An antibody Fv against a Deinococcus PadR family regulator

The binder covered a mostly helical surface of a PadR family transcriptional regulator from an unclassified Deinococcus, possibly one domain of the full protein. A lysine-bearing stretch near the N-terminus lay alongside a hydrophobic helix near the C-terminus, which ran out into a short tail. The structures here were all modelled, and each verdict on binding is a prediction from those models, not a measurement.

Target sequence: MRPTNNILKVLAILSRTPDANHYPLQLSKEAKVNIGTVYALLDRLEQGKYVSSALEDIDPKQAGRPQRRYYHISKEGRAYLNEHVGELRQMFSEVAYA

Starting Fv: VH: EVKLQESGPGLVAPSQSLSITCTVSGFSLTSYAVNWVRQPPGKGLEWLGMIGSSGGTYYNSALKSRLSISKDNSKSQVFLKMNSLQTDDTARYYCARVIELLGEDSRSYWGQGTSVTVSS VL: DIELTQSPASLAVSLGQRATISCRASKSVVFSGLDVLFWYQQKPGQPPKLLIYLADFHASGVPDRFWGSGSGTDFTLNIHPVEEEDAATYYCQHFLNKRFTFGAGTKLEIK

Folding the sequences together gives this model.
């Protein structure tokens, strides 16, 4: 999968707190990416196994809202992010590409 | 807290050399590159050069013959030397840390700059 | 060498309106699939402040009303709504081939 800025924005947020439940609206706000784009990206990332998802374990009546789908970065997603971030960081920190 | 501070001579005569020291704190020079940038009064930013975390140096090709950048990691200091100054080298000189891409803190960190006037 | 051409050199924008600033690279600024293009804000008497990195990533603490767009050679910085504190000079910058190059700057005034 070729990286795009929006993919890297979403994966970076997921990777900072890999054990937290991440929700599309929260990802949209933090990444500053349109919510429709976030839904499309998460679907593609899940199909590629870079993220996984599940529904909240809540009772919608008690919570006063519907169950939401949440996302976690997978091992494959972290490896993908580290590959591209590592190249960029090396270029930026060293200026010389080794 | 990340800080950078430049210290330079203020006034320099034409044909003389400029030496500026950038003292940093809150990060290691072995972890981040440092840039030098200047800005003539009322004009834009001009990149001068950089020293990488491993000590490699890179220079603006138009100025390379007159520039030398070095550092002392143990003193947290980066040094800029420029030879053969002319009046059009009058500028504010900044040092700046390279940002950490895609990290928790992606702020830029610049010193306040030091003013250098080249005049008889 | 990759040159950056900014336009306009200056603009005046009414409070609450949109400001659009362009930066064109003489060659592609793509590295590893990403546009290595940055936007800085500089207010009088202050050092530059990073707003946008890698074409459209926000630096920490930068408000949503700033955003970058574009790819390859053609990039824009947008400010909407424009506020009084946005009066500043804006620079694009690339870092590619071991060189940092700034555009000439665009001065934004609030009318």
């Amino acid at each position: 999968m070729r990286p795009t800025n929006n993919i890297l924005k979403v994966l970076a947020i997921l990777s900072r707190t890999p054990d937290a439940n991440h929700y599309p609206l929260q990802l949209s706000k933090e990444a500053k990416v349109n919510i429709g784009t976030v839904y499309a990206l998460l679907d593609r990332l899940e199909q590629g196994k870079y993220v996984s998802s599940a529904l909240e374990d809540i009772d919608p009546k008690q919570a006063g809202r519907p169950q939401r789908r949440y996302y976690h970065i997978s091992k494959e997603g972290r490896a993908y992010l580290n590959e591209h971030v590592g190249e960029l960081r090396q270029m930026f920190s060293e200026v010389a590409y080794a | 807290e990340v800080k950078l501070q430049e210290s330079g001579p203020g006034l320099v005569a034409p044909s003389q050399s400029l030496s500026i020291t950038c003292t940093v704190s809150g990060f290691s020079l072995t972890s981040y590159a440092v840039n030098w940038v200047r800005q003539p009064p009322g004009k834009g930013l001009e990149w001068l050069g950089m020293i990488g975390s491993s000590g490699g140096t890179y220079y603006n090709s138009a100025l390379k013959s007159r520039l030398s950048i070095s550092k002392d990691n143990s003193k947290s200091q980066v040094f800029l030397k420029m030879n053969s100054l002319q009046t059009d080298d009058t500028a504010r000189y900044y040092c700046a840390r390279v940002i950490e891409l895609l990290g928790e803190d992606s702020r830029s960190y610049w010193g306040q700059g030091t003013s250098v006037t080249v005049s008889s | 060498d990759i040159e950056l051409t900014q336009s306009p050199a200056s603009l005046a924008v009414s409070l609450g309106q949109r400001a659009t600033i362009s930066c064109r690279a003489s060659k592609s600024v793509v590295f590893s699939g990403l546009d290595v293009l940055f936007w800085y804000q500089q207010k009088p008497g202050q050092p530059p402040k990073l707003l946008i990195y890698l074409a459209d990533f926000h630096a920490s603490g930068v408000p949503d009303r700033f955003w970058g767009s574009g790819s390859g050679t053609d990039f824009t910085l947008n400010i909407h709504p424009v506020e009084e504190e946005d009066a500043a000079t804006y620079y694009c910058q690339h870092f590619l081939n071991k060189r940092f190059t700034f555009g000439a700057g665009t001065k934004l005034e609030i009318k």

Numbering runs sequentially along each chain, not by an antibody scheme. Binder residues are marked heavy or light, and unmarked residues belong to the target. At the start, heavy CDR-H3 and light CDR-L1 and CDR-L3 gathered around Leu88, Met91 and Phe92. Light CDR-L2 met Asn5, Lys9 and Lys32, and heavy CDR-H2 reached Glu94.

Heavy S53R/E104K with light F100L rendered the binder neither more nor less potent in the prediction. Heavy Ser53 had only grazed Ser93 and Glu94, whereas arginine made a backbone hydrogen bond with the first and a salt bridge with the second. Heavy Lys104 largely gave up the glutamate's packing on Arg16, as might be expected of like charges, and light position 100 made no steady contact either way. Gain and loss may have cancelled. The starting design remained the running best.

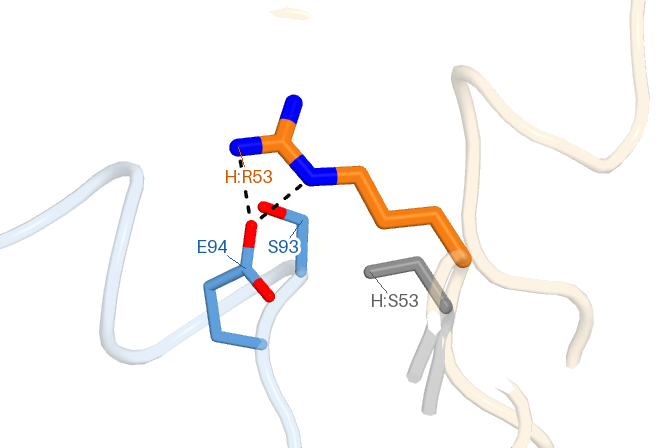
Heavy S53R beside Ser93 and Glu94, with the old side chain gray, the new one orange and target residues blue. Only one of the repeated predictions is pictured each time, with dashes for its possible hydrogen bonds; the discussion ignores those that don't recur across predictions.

With light L54D/D56E in place, predicted binding fell sharply. Light Leu54 had lain against Leu88, and light Asp56 had hydrogen-bonded to Asn5 and formed a salt bridge with Lys9. The variant could not be placed reliably on the target. Putting a charge beside Leu88 or lengthening the acid at Lys9 could each have been responsible.

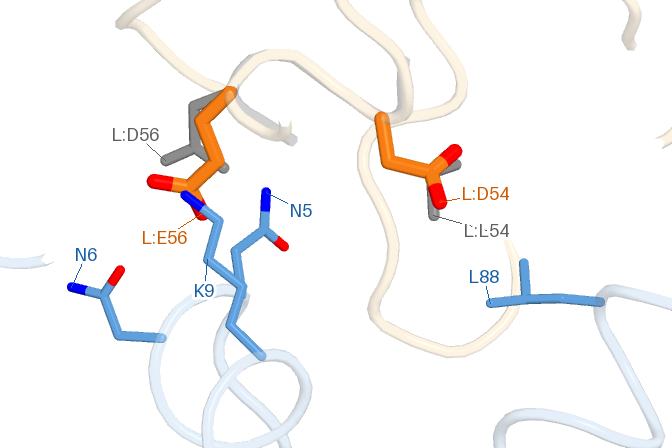
Light L54D/D56E laid onto the earlier pose, with Asn5, Asn6, Lys9 and Leu88.

Computed against the running best, heavy V98N with light G33H was strongly positive for binding. Heavy Val98 had simply packed on Phe92; asparagine kept that contact and added a hydrogen bond to its backbone. Light His33 reached Pro3, where glycine had offered no side chain. Heavy Ser53 also gained hydrogen bonds to Ser93, while light Val62 lost one to Lys32. Anchoring the helix end through its backbone plausibly helped, though the two edits were not separated. This became the running best.

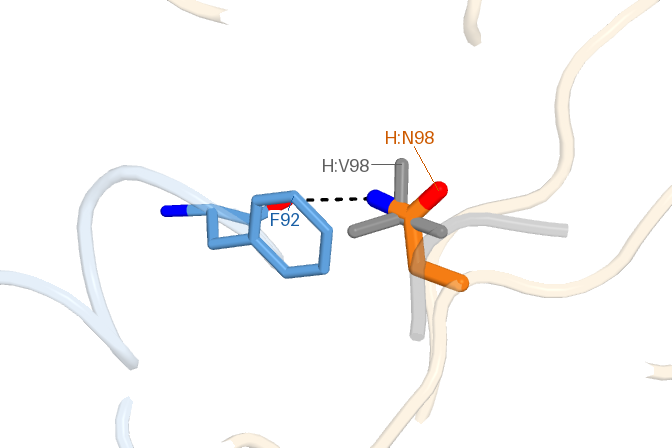
Heavy V98N beside Phe92.

Heavy Y58R/L101D with light F95P was predicted to render the binder much less potent. Heavy Leu101 had covered Leu88, Arg89 and Phe92, but aspartate merely brushed Val85. Light Pro95 kept the phenylalanine's contact with Phe92 and lost Met91, and heavy Arg58 hardly reached the tail. Stripping nonpolar cover from the helix was the likely cost.

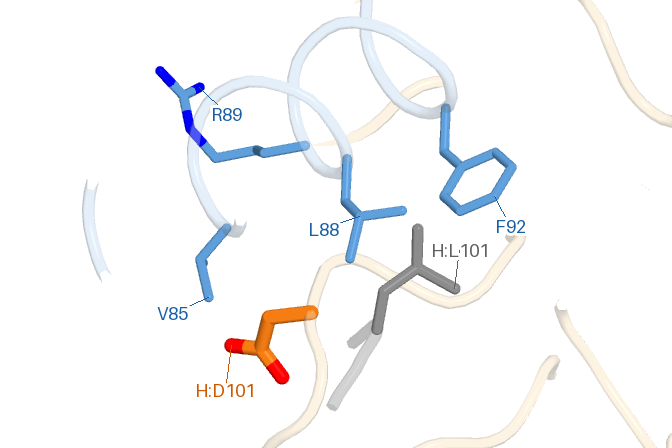
Heavy L101D with Val85, Leu88, Arg89 and Phe92.

With heavy N98V/L101I and light H33G in place, modelled binding dropped steeply. The two reversions removed the hydrogen bond to the Phe92 backbone and the contact with Pro3. Heavy Ile101 still touched Phe92 and kept its backbone bond to Arg89, but no longer packed on Leu88 or Arg89.

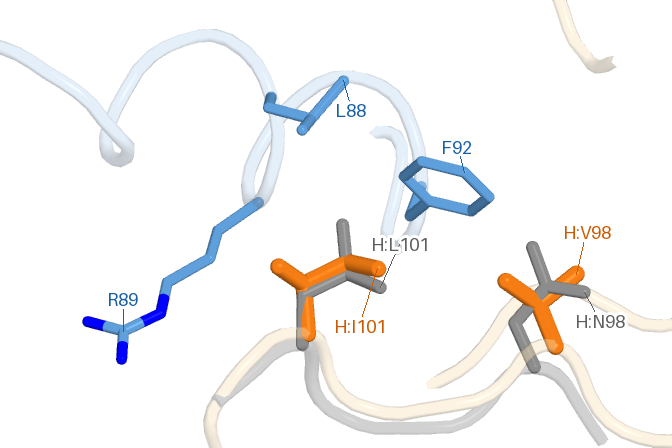
Heavy N98V/L101I with Leu88, Arg89 and Phe92.

The computed outcome for heavy N98I/I99V with light F100V was strongly negative for binding. All three original residues had bordered Phe92, heavy Ile99 only lightly. No dependable pose emerged, but isoleucine could not have supplied the side-chain hydrogen bond of heavy Asn98, and both valines left less bulk around the ring.

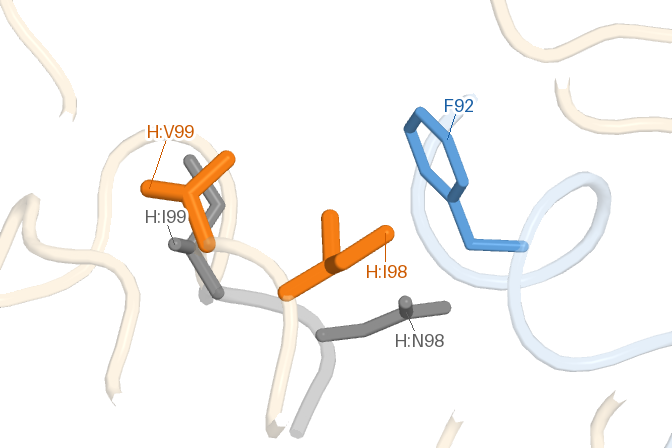
Heavy N98I/I99V beside Phe92.

Light L54M/H58D/F95M rendered the binder less potent in the model. Light Met54 turned glancing contacts into packing on Leu88 and a backbone bond to Asn5, and light Asp58 added a salt bridge with Lys32. However, light Met95 lost Met91, and light Phe100 came away from Phe92. The gains apparently did not make up for replacing an aromatic ring against the helix.

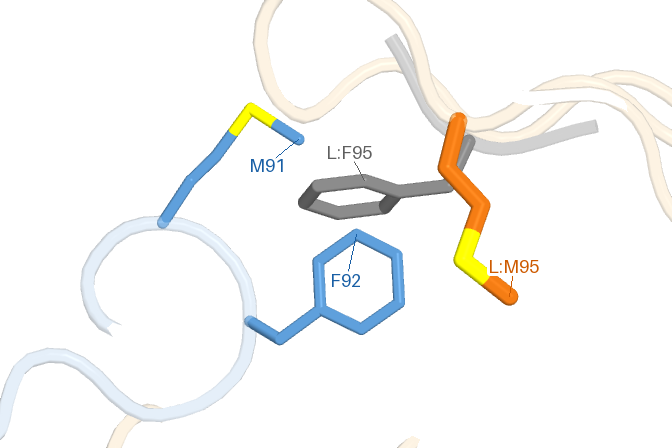
Light F95M with Met91 and Phe92.

With light D56H/F57Y/F95L in place, predicted binding fell a long way. The edits removed the acid paired with Lys9, added a hydroxyl to the ring lying on Asn5 and Lys9, and shrank the side chain on Met91 and Phe92. The pose was too uncertain to show which mattered.

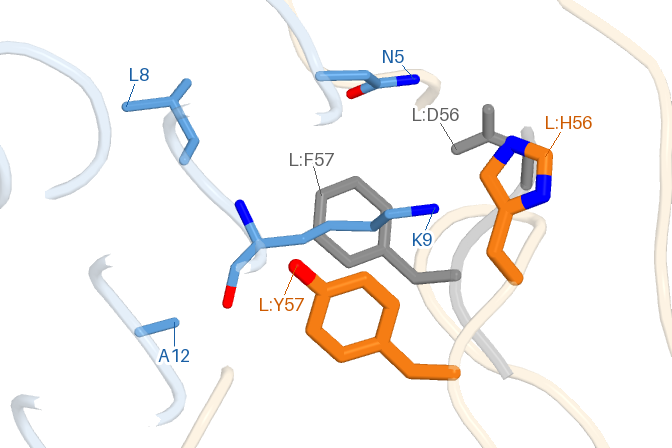
Light D56H/F57Y with Asn5, Leu8, Lys9 and Ala12.

Computed against the running best, heavy L102I with light D56L was heavily negative for binding. Heavy Leu102 had rested on Ala12 and Val85, with backbone bonds to Arg16 and Arg89. The variant found no reliable pose. Branching nearer the backbone may have disturbed that fit, and leucine at light 56 could offer Lys9 no countercharge.

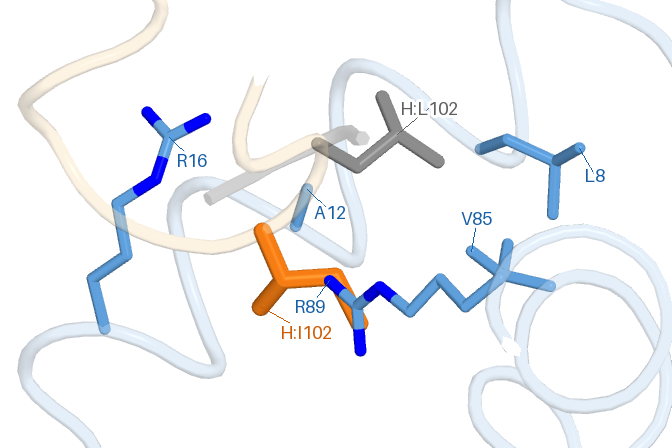
Heavy L102I laid onto the earlier pose, with Leu8, Ala12, Arg16, Val85 and Arg89.

Heavy L101M with light D56N/F95I was predicted to leave the binder far less potent. Light Asn56 hydrogen-bonded to Asn5 and Lys9 but could not form the salt bridge. Heavy Met101 kept Leu88 and Phe92 while losing Arg89. Light Ile95 retained both of the phenylalanine's partners, although light Phe38 lost Phe92. Even these conservative replacements fared badly together, suggesting that exact charge and shape mattered.

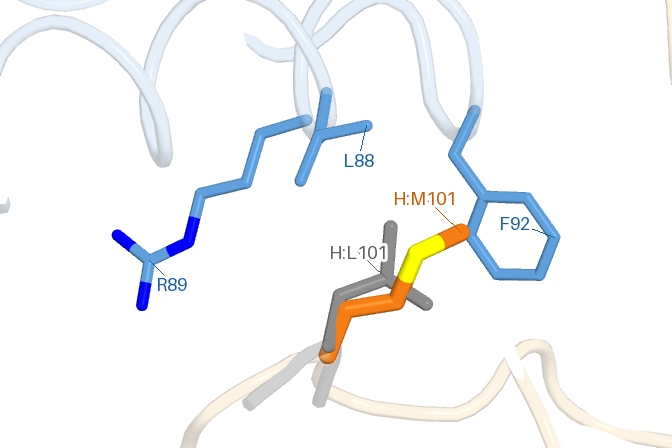
Heavy L101M with Leu88, Arg89 and Phe92.

With heavy L101I and light H33G/K98N in place, modelled binding fell. Heavy Ile101 kept the leucine's contacts this time, but the Pro3 contact vanished and light Leu34 left Leu88. Light Asn98 exchanged the lysine's packing on Met91 for a faint touch on Val95 and Ala96. The decline was milder than when heavy L101I and light H33G had accompanied heavy N98V. That hinted at the value of heavy Asn98, though light K98N clouded the comparison.

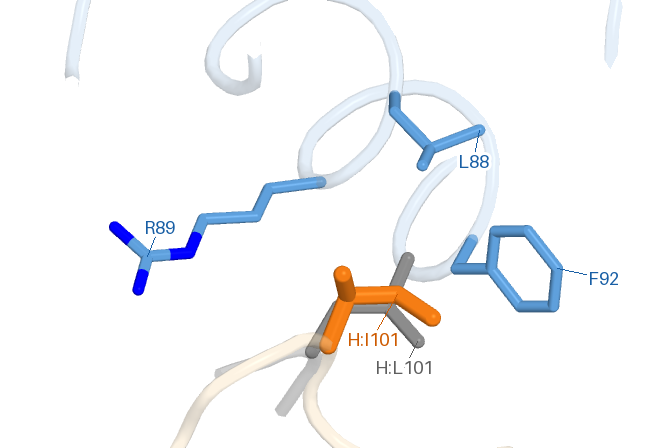
Heavy L101I with Leu88, Arg89 and Phe92.

For light L34I/D56W/F57R, the computed outcome was strongly negative for binding. Light Leu34 had spanned Leu8 and Leu88, and its replacement could not be assessed because the pose was unreliable. Near Lys9, an acid gave way to a bulky ring and a phenylalanine to a positive charge, probably a poor match for lysine.

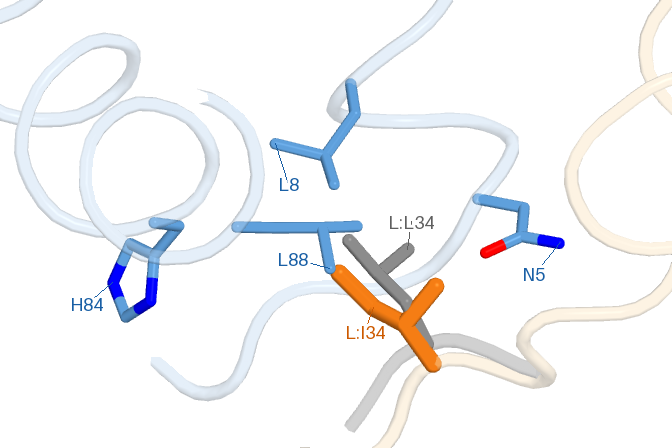
Light L34I laid onto the earlier pose, with Asn5, Leu8, His84 and Leu88.

Heavy G56V/Y58I left the binder's predicted potency about the same. Heavy position 56 only skimmed Glu94 before and after, and heavy position 58 had no steady partner, so this edge seemed tolerant. The running best was unchanged.

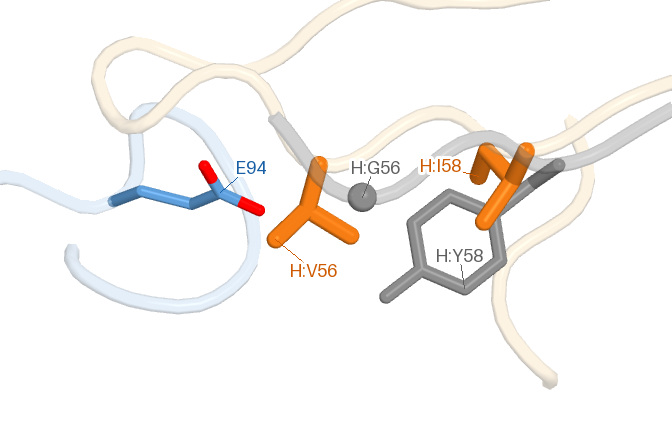
Heavy G56V/Y58I near Glu94.

With heavy S53I/E100R and light S32K in place, predicted binding rose. Light Lys32 replaced the serine's hydrogen bond to Glu87 with a salt bridge. Heavy Ile53 traded hydrogen bonds to Ser93 for packing on Glu94, and heavy Arg100 had no steady contact where glutamate had grazed Arg89. The new charge pair was a plausible contributor but was not tested alone. All three edits passed into the running best.

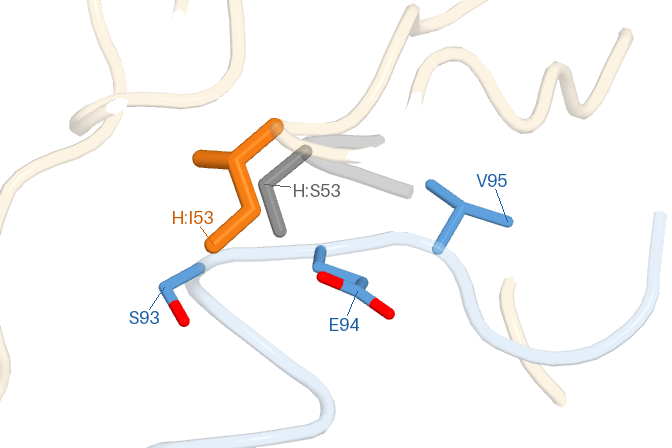
Heavy S53I with Ser93, Glu94 and Val95.

Set against that running best, heavy N98D/L101F with light K98R computed as strongly negative for binding. Heavy Asp98 bonded to Ser93 instead of the Phe92 backbone, consistent with a carboxylate lacking the amide's donor group. Heavy Phe101 lost Arg89, and neighbouring heavy Leu102 lost Ala12 and Arg16, as though the larger ring had shifted the loop. Light Arg98 gave up the lysine's bond to the Ala96 backbone, and heavy Arg100 came close to the like charge of Arg89.

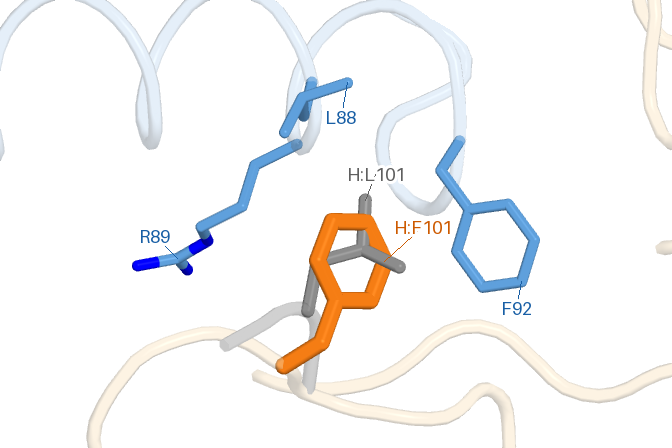
Heavy L101F with Leu88, Arg89 and Phe92.

Heavy Y58A/G103A with light K98N rendered the binder more potent in the prediction. Light Asn98 packed on Val95 instead of bonding to Ala96, while heavy Ala58 mostly withdrew from Val95, which the tyrosine had by then been touching. Heavy Ala103 kept the glycine's backbone bond to Arg16, and heavy Leu102 lost its bond to Arg89. The contacts did not explain the gain, although alanine may have stiffened the loop. This variant became the running best.

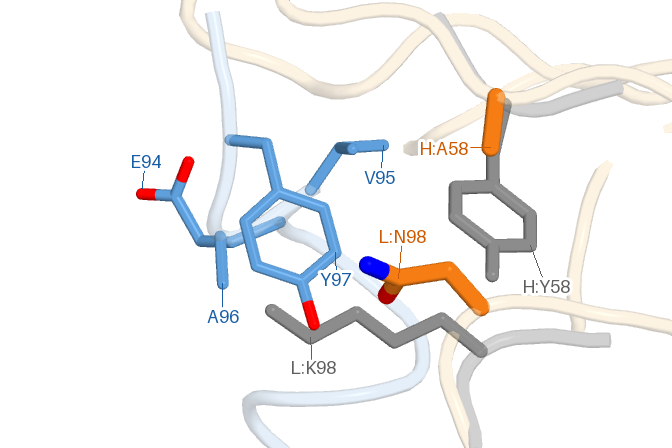
Heavy Y58A and light K98N with Glu94, Val95, Ala96 and Tyr97.

With heavy A33F and light F31I/H33R in place, modelled binding fell markedly. Heavy Phe33 added Phe92 to the alanine's contact with Ser93, but light Ile31 lost the phenylalanine's packing on Glu87. Light Arg33 kept Pro3 while approaching Arg2. Charge repulsion or crowding at the helix end may have outweighed the extra contact.

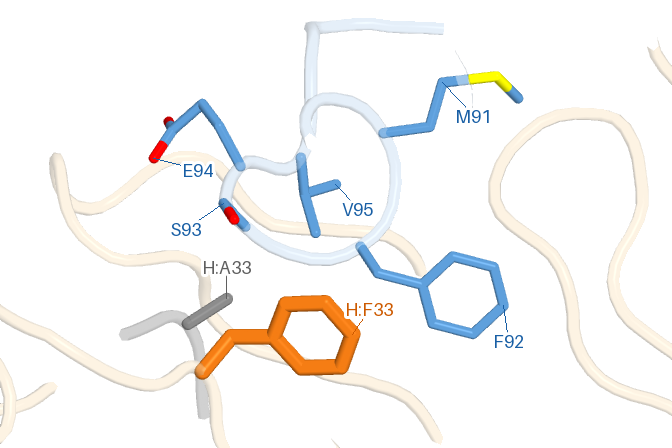
Heavy A33F with Met91, Phe92, Ser93, Glu94 and Val95.

Computed against the running best, heavy S54G/L101D with light H58F was strongly negative for binding. Heavy Asp101 formed a salt bridge with Arg89 but abandoned Leu88 and Phe92, and the loop loosened from Ala12 and Arg16. Heavy Gly54 lost the serine's hydrogen bond to Glu94, while light Phe58 added Ala31 to the contact with Lys32. The salt bridge appeared a poor exchange for hydrophobic packing.

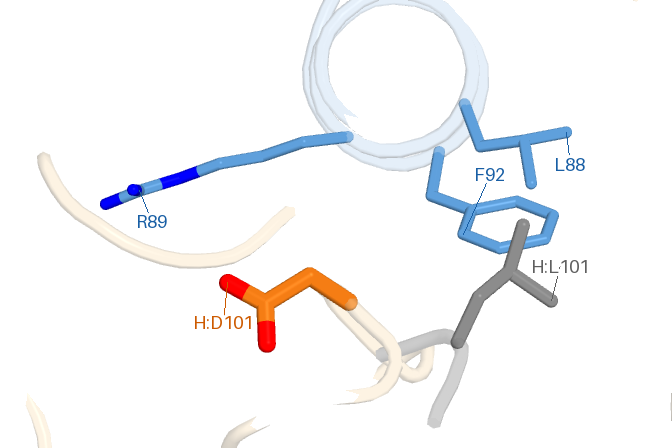
Heavy L101D with Leu88, Arg89 and Phe92.

The best design overall carried heavy S53I/Y58A/V98N/E100R/G103A and light S32K/G33H/K98N. It was predicted to bind far better than the start, with a confidently modelled interface.

Final Fv: VH: EVKLQESGPGLVAPSQSLSITCTVSGFSLTSYAVNWVRQPPGKGLEWLGMIGISGGTAYNSALKSRLSISKDNSKSQVFLKMNSLQTDDTARYYCARNIRLLAEDSRSYWGQGTSVTVSS VL: DIELTQSPASLAVSLGQRATISCRASKSVVFKHLDVLFWYQQKPGQPPKLLIYLADFHASGVPDRFWGSGSGTDFTLNIHPVEEEDAATYYCQHFLNNRFTFGAGTKLEIK

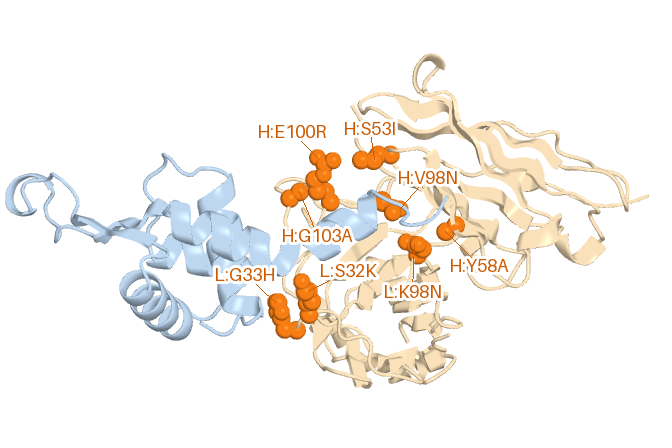
The final complex, target pale blue and binder pale orange, with side chains that differ from the start as orange spheres.

The predictions favored a nonpolar cover over Leu88, Met91 and Phe92, supplied by leucine at heavy 101 and phenylalanines at light 31, 38 and 95, with heavy Leu102 on Ala12 and Val85. Around it they favored well-matched polar partners: asparagine at heavy 98 for the Phe92 backbone, aspartate at light 56 for Asn5 and Lys9, and lysine at light 32 for Glu87. Light His33 on Pro3 and heavy Ser54 on Glu94 completed the rim, while heavy 58 accepted smaller side chains.

Every variant that replaced heavy Leu101, heavy Asn98, light Asp56 or light Phe95 was predicted to bind worse, although each also carried other edits. On that evidence, the changes to avoid were charging or reshaping the hydrophobic core, giving up its packing for a salt bridge, and placing positive side chains near Lys9 or Arg2.